A nanobody against 7,8-dihydroneopterin aldolase

How does a binder grip a patch of helix and loop where charges, greasy side chains and polar backbone lie side by side? Burying hydrocarbon pays, but a polar group stripped of water needs a new partner. Such a site is our problem on 7,8-dihydroneopterin aldolase from Verrucomicrobiota. Every structure and binding outcome here is predicted by modelling, not measured.

Target: MFSRKNRTADLILVEELELRSRIGITEEERAEPQRLTVSLELEPARSLSGLGDDLAATVDYFRVCEAVKQLAAERPRSLLETLAEEIAQLILGKFAVCGVTVEVRKYILPDTRWVAVRLRRPE

Starting nanobody: QVQLQESGGGLVQAGGSLRLSCAASGSNFRIKSTGWYRQAPGKQRELLASIFIRGSKLYADSVKDRFTISRDNAKNTVYLQINSLKPEDTAVYYCNSHIENAELYVDEYWGQGTQVTVSS

Predicted complex (target, then binder):
């Protein structure tokens, strides 16, 4: 097994994917889905060079987006941190990704454009 | 080539317990995640629990107080302990794993399923 961490990482980017999620500290907040966005930086386990125009050789970002949307919608959560962590674990666990940065934004507060949690895994 | 094989199903009386196993066999692979699903006749397959490469676990709300997922990395085996079984738990139970090969490709594998039948 050779070390993947010694390579210069290419990134696959997803910017502001729309999510609908029941999220918030109170039951009232969680009663209805609210709009969130998520931005992802995916570090592919394989180099992006030499793919031969083959979807199987890269990370299928369409399937990443579909899996993330489904995860966000399928159950309520209290904290953005919890959702962001679960997104990171899903991506690392189901795709050929060796690193991921996840930023989840919430648009509920009146005096700011958004609030967000950003985390990178592995740490 | 990797194969998944479930075991540990069977007939059990209500209130009983079973431990299901999902063993992966093959060479030069790494399990990135495993999920347990079930499907009763005429129903949609439902996800029950997942365990990820770093050890985090997720449970469906319907089973979180009765089912426990765990793994033994040395045996490439993931377990589902299913307690306080009810007739409604009767289903075929499947494991599903995302597995990385030596070339760093990640593919999805399903086992053939193991029947769990809970009688009153």
């Amino acid at each position: 097994m050779f070390s993947r961490k010694n390579r210069t990482a290419d990134l696959i980017l997803v910017e502001e994917l729309e999510l609908r999620s029941r999220i918030g500290i109170t039951e009232e907040e969680r009663a209805e889905p609210q709009r969130l966005t998520v931005s992802l930086e995916l570090e592919p386990a394989r180099s992006l060079s030499g793919l031969g125009d083959d979807l199987a050789a890269t990370v299928d970002y369409f399937r990443v987006c579909e899996a993330v949307k489904q995860l966000a919608a399928e159950r309520p959560r209290s904290l953005l941190e919890t959702l962001a962590e679960e997104i990171a674990q899903l991506i690392l666990g189901k795709f050929a990704v060796c690193g991921v940065t996840v930023e989840v934004r919430k648009y509920i507060l009146p005096d700011t454009r958004w609030v967000a949690v950003r985390l990178r895994r592995p740490e | 080539q990797v194969q998944l094989q479930e075991s540990g199903g069977g007939l059990v009386q209500a209130g009983g317990s079973l431990r299901l196993s999902c063993a992966a066999s093959g060479s030069n692979f790494r399990i990135k995640s495993t999920g347990w699903y079930r499907q009763a006749p005429g129903k949609q397959r439902e996800l029950l629990a997942s365990i990820f490469i770093r050890g985090s676990k997720l449970y469906a709300d319907s089973v979180k107080d009765r089912f426990t997922i765990s793994r033994d990395n040395a045996k490439n085996t993931v377990y589902l302990q299913i307690n306080s079984l009810k007739p409604e738990d009767t289903a075929v139970y499947y494991c599903n794993s995302h597995i990385e090969n030596a070339e760093l490709y990640v593919d999805e594998y399903w086992g053939q399923g193991t029947q769990v039948t809970v009688s009153s």

Numbering runs sequentially along each chain, with no antibody scheme. Mutations are always in the nanobody, and each design is made from, and compared with, the parent sequence, our best so far.

In CDR1, K32 hydrogen-bonds to the backbone of target L92 and rests on G93. In CDR3, the backbone of E103 bonds to target R46. Is K32T+E103D predicted to improve on the parent sequence?

Prediction: No, a large step backward, with no reliable placement on the target. Threonine may lack lysine's reach, though the paired mutations leave the cause open.

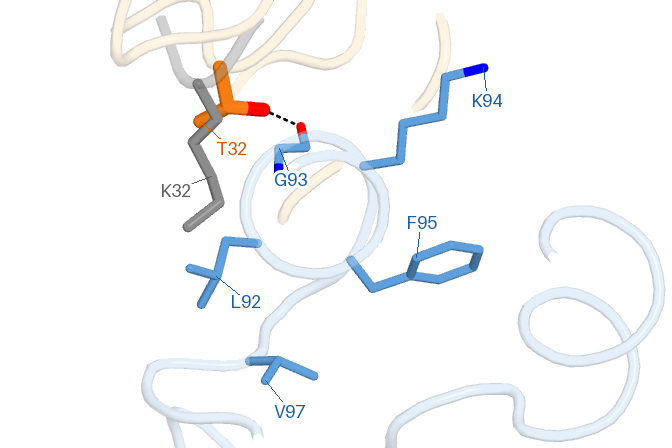
K32T near target L92, G93 and V97, with the old side chain gray, the new one orange and the target blue. In every panel, a dashed line is a polar contact in that particular model; a bond that most other predictions lack is treated as absent in the text.

S33 in CDR1 touches target G93 and bonds to its backbone. Y105 in CDR3 bonds to target R46 and lies against it, A56 and A57. Does S33T+Y105Q make a better binder?

Prediction: No, a far worse one, and its position is uncertain. Glutamine probably cannot replace the broad ring, and threonine may crowd G93.

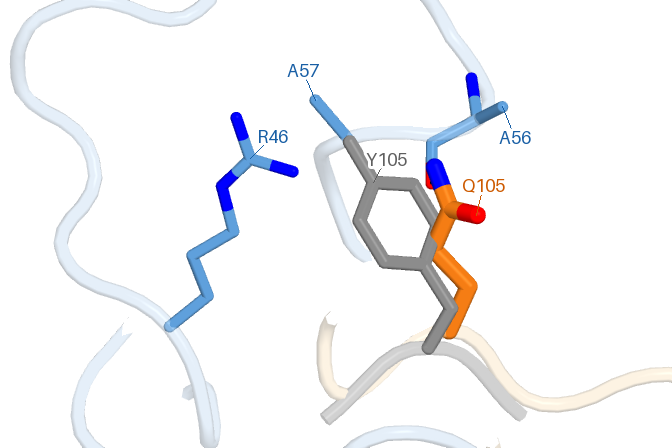
Y105Q with target R46, A56 and A57.

H98 in CDR3 leans on target K94, next to the glycine that S33 holds. Does S33D+H98R favour binding or disfavour it?

Prediction: Strongly disfavours it, and no convincing complex forms. Aspartate may repel a backbone carbonyl, while arginine would bring positive charge up to a lysine.

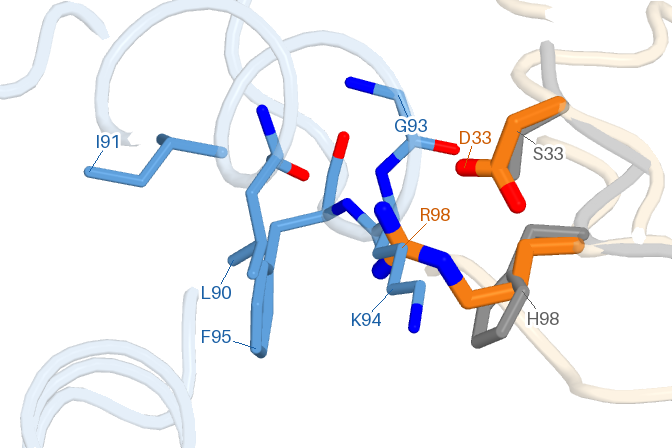
H98R and S33D, overlaid on the parent's pose, near target G93 and K94.

N28 in CDR1 has no lasting contact, while L104 in CDR3 sits against target A45 and R46. Should N28D+L104Y be considered a gain-of-binding variant?

Prediction: No, it loses binding. D28 grazes target F2. Y104 keeps A45 and bonds to the backbone of target S3 but leaves R46, so the new bond may not repay the lost packing.

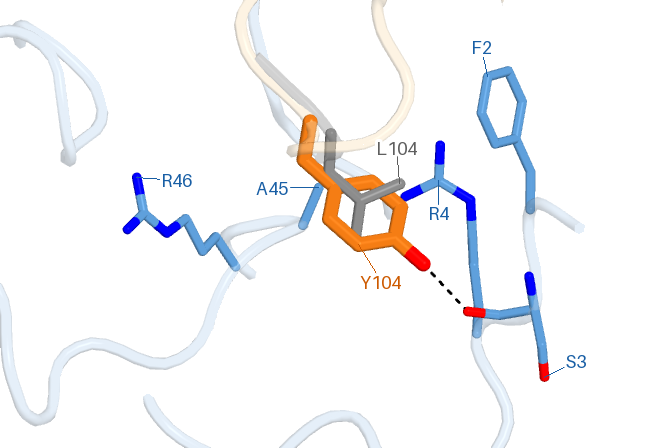
L104Y with target S3, A45 and R46.

S56 in CDR2 only brushes target Q89, and E103 has its backbone bond to target R46. Is S56F+E103A expected to be an improvement?

Prediction: Yes, a large one, and it becomes the parent sequence. F56 spreads over target E85, E86 and Q89. A103 merely skims target S3 and R46, and L104 picks up target K5. The ring plausibly covers the hydrocarbon stems of those polar helix residues, although we cannot separate its share from the alanine's.

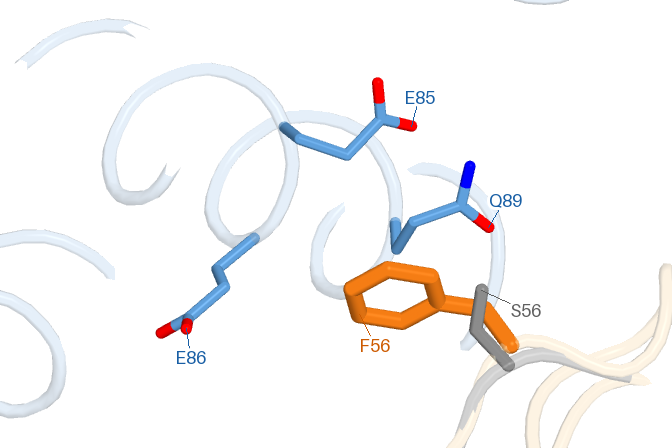
S56F with target E85, E86 and Q89.

F52 in CDR2 nestles against target Q89 and L90, and L104 now meets target K5, A45 and R46. Does F52R+L104I make a better binder?

Prediction: No, a much worse one, without a dependable binding mode. A charge beside target L90 is probably costly, and isoleucine's earlier branch may fit less well.

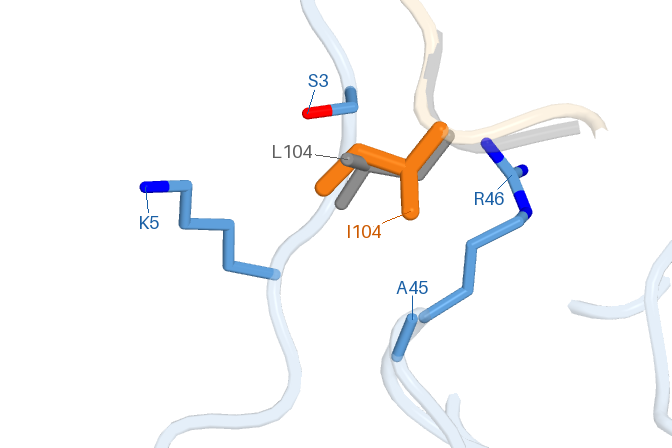
L104I, overlaid on the parent's pose, near target K5, A45 and R46.

Consider K32, bonded to the backbone of target L92, together with L104 on target K5, A45 and R46. Does K32D+L104N favour binding or disfavour it?

Prediction: Disfavours it heavily, leaving the placement unresolved. Aspartate cannot donate to a carbonyl as lysine can, and asparagine makes a greasy contact polar. Either could be responsible.

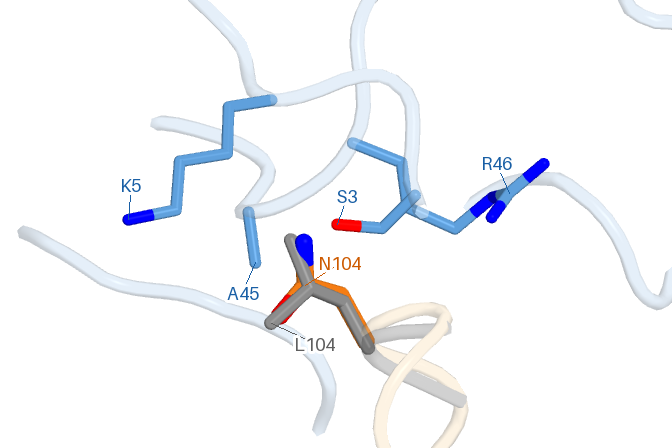
L104N, overlaid on the parent's pose, near target K5, A45 and R46.

Two rings share the target's helix, F52 on Q89 and L90, and F56 on E85, E86 and Q89. Should F52W+F56L count as a gain of binding?

Prediction: No, it loses a great deal, and no trustworthy complex emerges. Tryptophan may be too bulky, or leucine may cover too little helix.

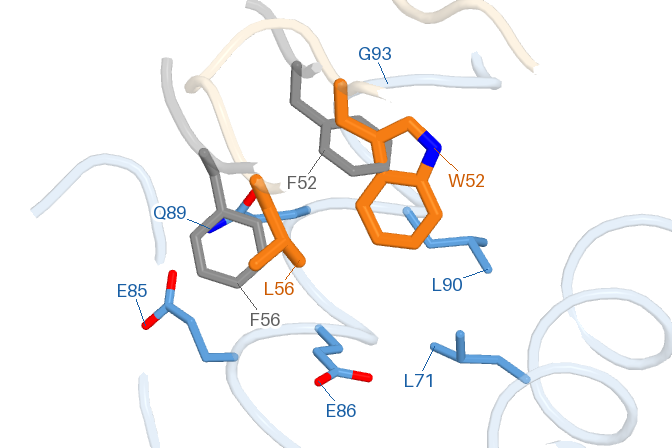
F52W and F56L with target E85, E86, Q89 and L90.

Again take F52, on target Q89 and L90, now with A103, which skims target S3 and R46. Is F52Y+A103S predicted to be an improvement?

Prediction: No, roughly equal, so the parent sequence stays. Y52 keeps both contacts, S103 makes a backbone bond to target S3, and K32 adds a bond to the backbone of target V97. Tyrosine seems tolerated because it preserves the ring, but the extra bonds bring no evident gain.

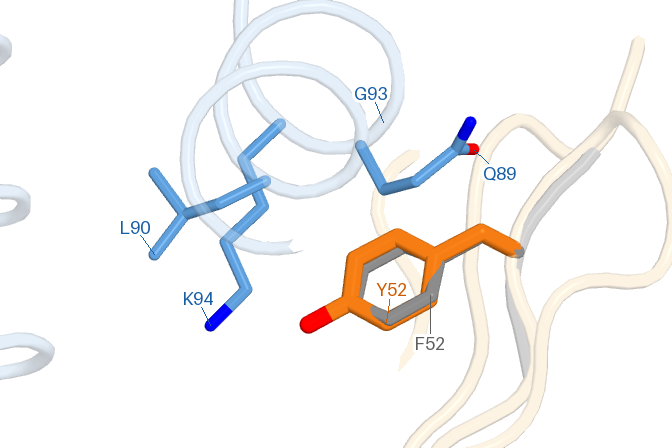
F52Y with target Q89 and L90.

V106 in CDR3 fits against target F95 and A96, while F56 covers target E85, E86 and Q89. Does F56L+V106A make a better binder?

Prediction: No, a far worse one that settles into no clear position. Both mutations shrink a nonpolar surface, which probably weakens two separate patches.

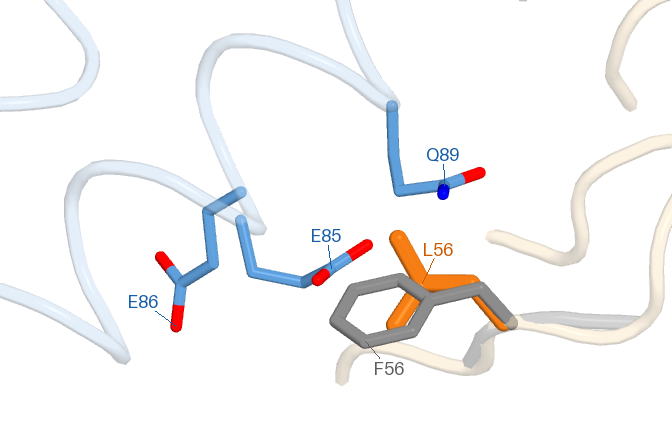
F56L, overlaid on the parent's pose, near target E85, E86 and Q89.

A103 lightly meets target S3 and R46, and its neighbour L104 rests on target K5, A45 and R46. Does A103E+L104G favour binding or disfavour it?

Prediction: Disfavours it. E103 regains its backbone bond to R46, but G104 only grazes target R46 and A96. Losing leucine's packing and loosening the loop probably outweigh that bond.

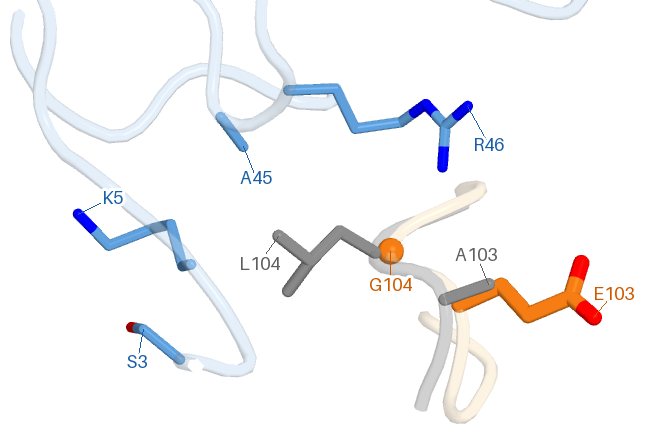
L104G and A103E with target K5, A45 and R46.

R54 in CDR2 holds no stable contact, and A103 has only its faint ones with target S3 and R46. Should R54Q+A103Q be considered a gain-of-binding variant?

Prediction: Yes, it gains binding and becomes the parent sequence. Q54 bonds to target Q89 and lies against L92 and P122, while Q103 just brushes target R46. Binder I53 now meets target L92, and K32 adds bonds to the backbone of target F95 and V97. The contacts suggest that a neutral amide seats CDR2 more closely, though Q103 may contribute.

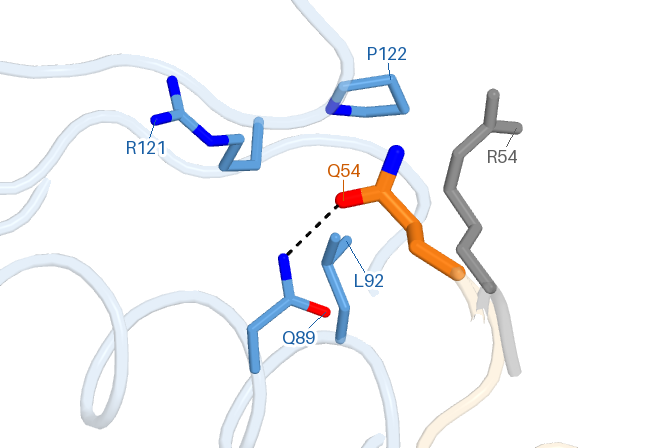
R54Q with target Q89, L92 and P122.

Q54 now bridges target Q89, L92 and P122, and L104 rests on target A45 and R46. Is Q54N+L104G expected to improve on this parent sequence?

Prediction: No, a large step backward. N54 keeps the Q89 bond but loses L92 and P122, and G104 scarcely reaches the target. The recent K32 and I53 contacts vanish too. New ones, including binder Y105 bonding to target R46, apparently cannot make up for two shortened side chains.

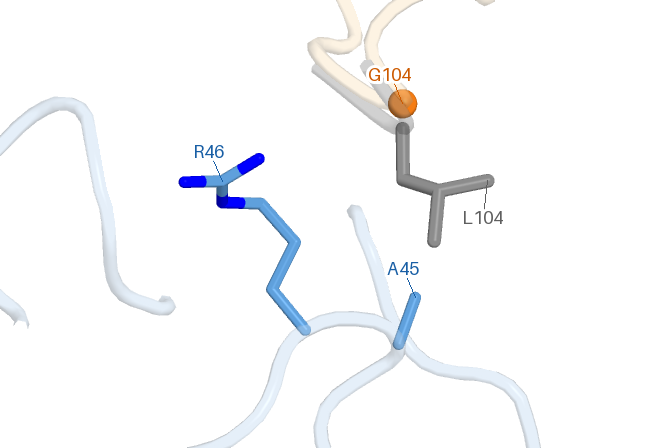
L104G with target A45 and R46.

F52 lies on target Q89 and L90, and H98 on target K94. Does F52L+H98D make a better binder?

Prediction: No, a much worse one, with no credible docking. Aspartate might have attracted the lysine, but any such benefit seems smaller than the cost of giving up two rings.

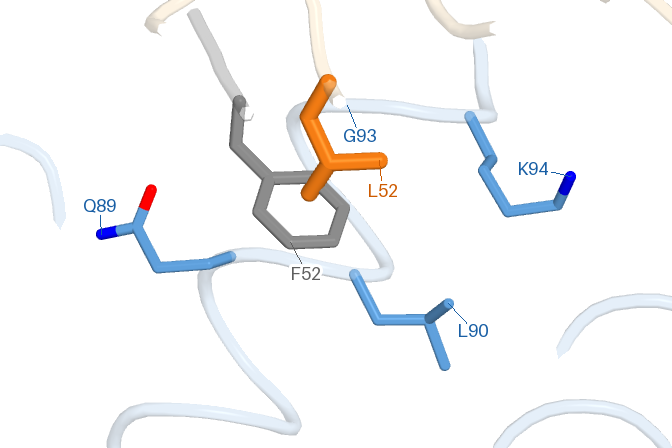
F52L with target Q89, L90 and K94.

Take F52, against target Q89 and L90, along with L104, against target A45 and R46. Does F52T+L104I favour binding or disfavour it?

Prediction: Disfavours it. I104 keeps both contacts. T52 touches and bonds to Q89 but gives up L90, while K32 loses its bond to target F95 and I53 leaves target L92. That points to the missing ring, without clearing isoleucine.

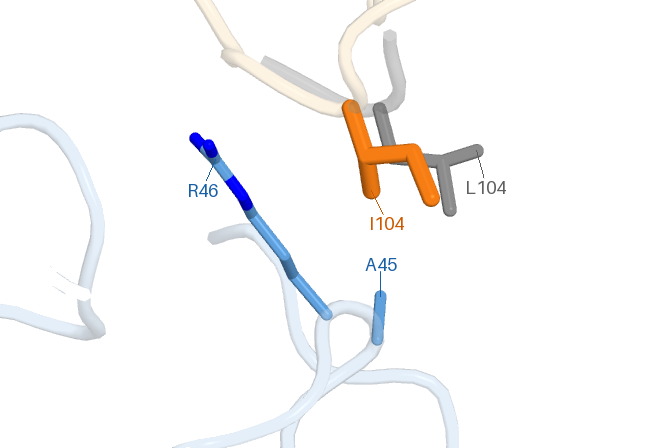
L104I with target A45 and R46.

The best design is therefore the starting nanobody with R54Q+S56F+E103Q. It is predicted to bind far better than the start, through a confidently modelled interface.

Final sequence: QVQLQESGGGLVQAGGSLRLSCAASGSNFRIKSTGWYRQAPGKQRELLASIFIQGFKLYADSVKDRFTISRDNAKNTVYLQINSLKPEDTAVYYCNSHIENAQLYVDEYWGQGTQVTVSS

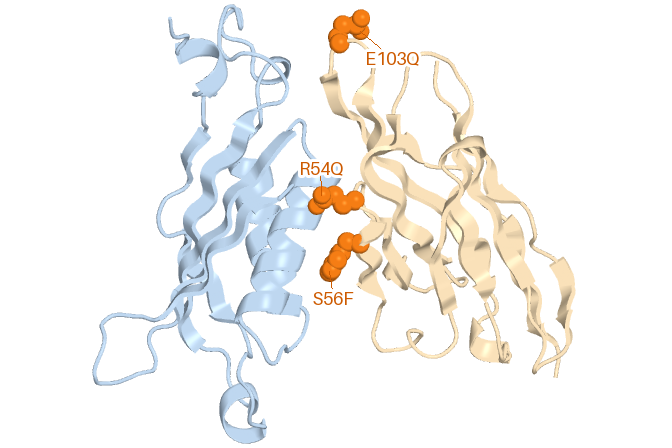
The final complex, with the target pale blue, the binder pale orange and the changed side chains as orange spheres.

So what does this target want? Mutations always came in pairs, so each preference is an inference. Along the target helix from E85 to L92, the predictions favour phenylalanine or tyrosine at binder position 52, phenylalanine at 56, and glutamine at 54, long enough both to bond and to pack. They favour keeping the hydrogen-bond donors K32 and S33 against the target backbone from L92 to V97. In CDR3 they favour H98 beside target K94, nonpolar L104 and aromatic Y105 around target R46, and V106 on target F95 and A96, while binder position 103 looks comparatively forgiving. They argue against acids at binder positions 32 and 33, arginine at 52, either charge at 98, and shrinking a well-packed side chain, even in exchange for a hydrogen bond.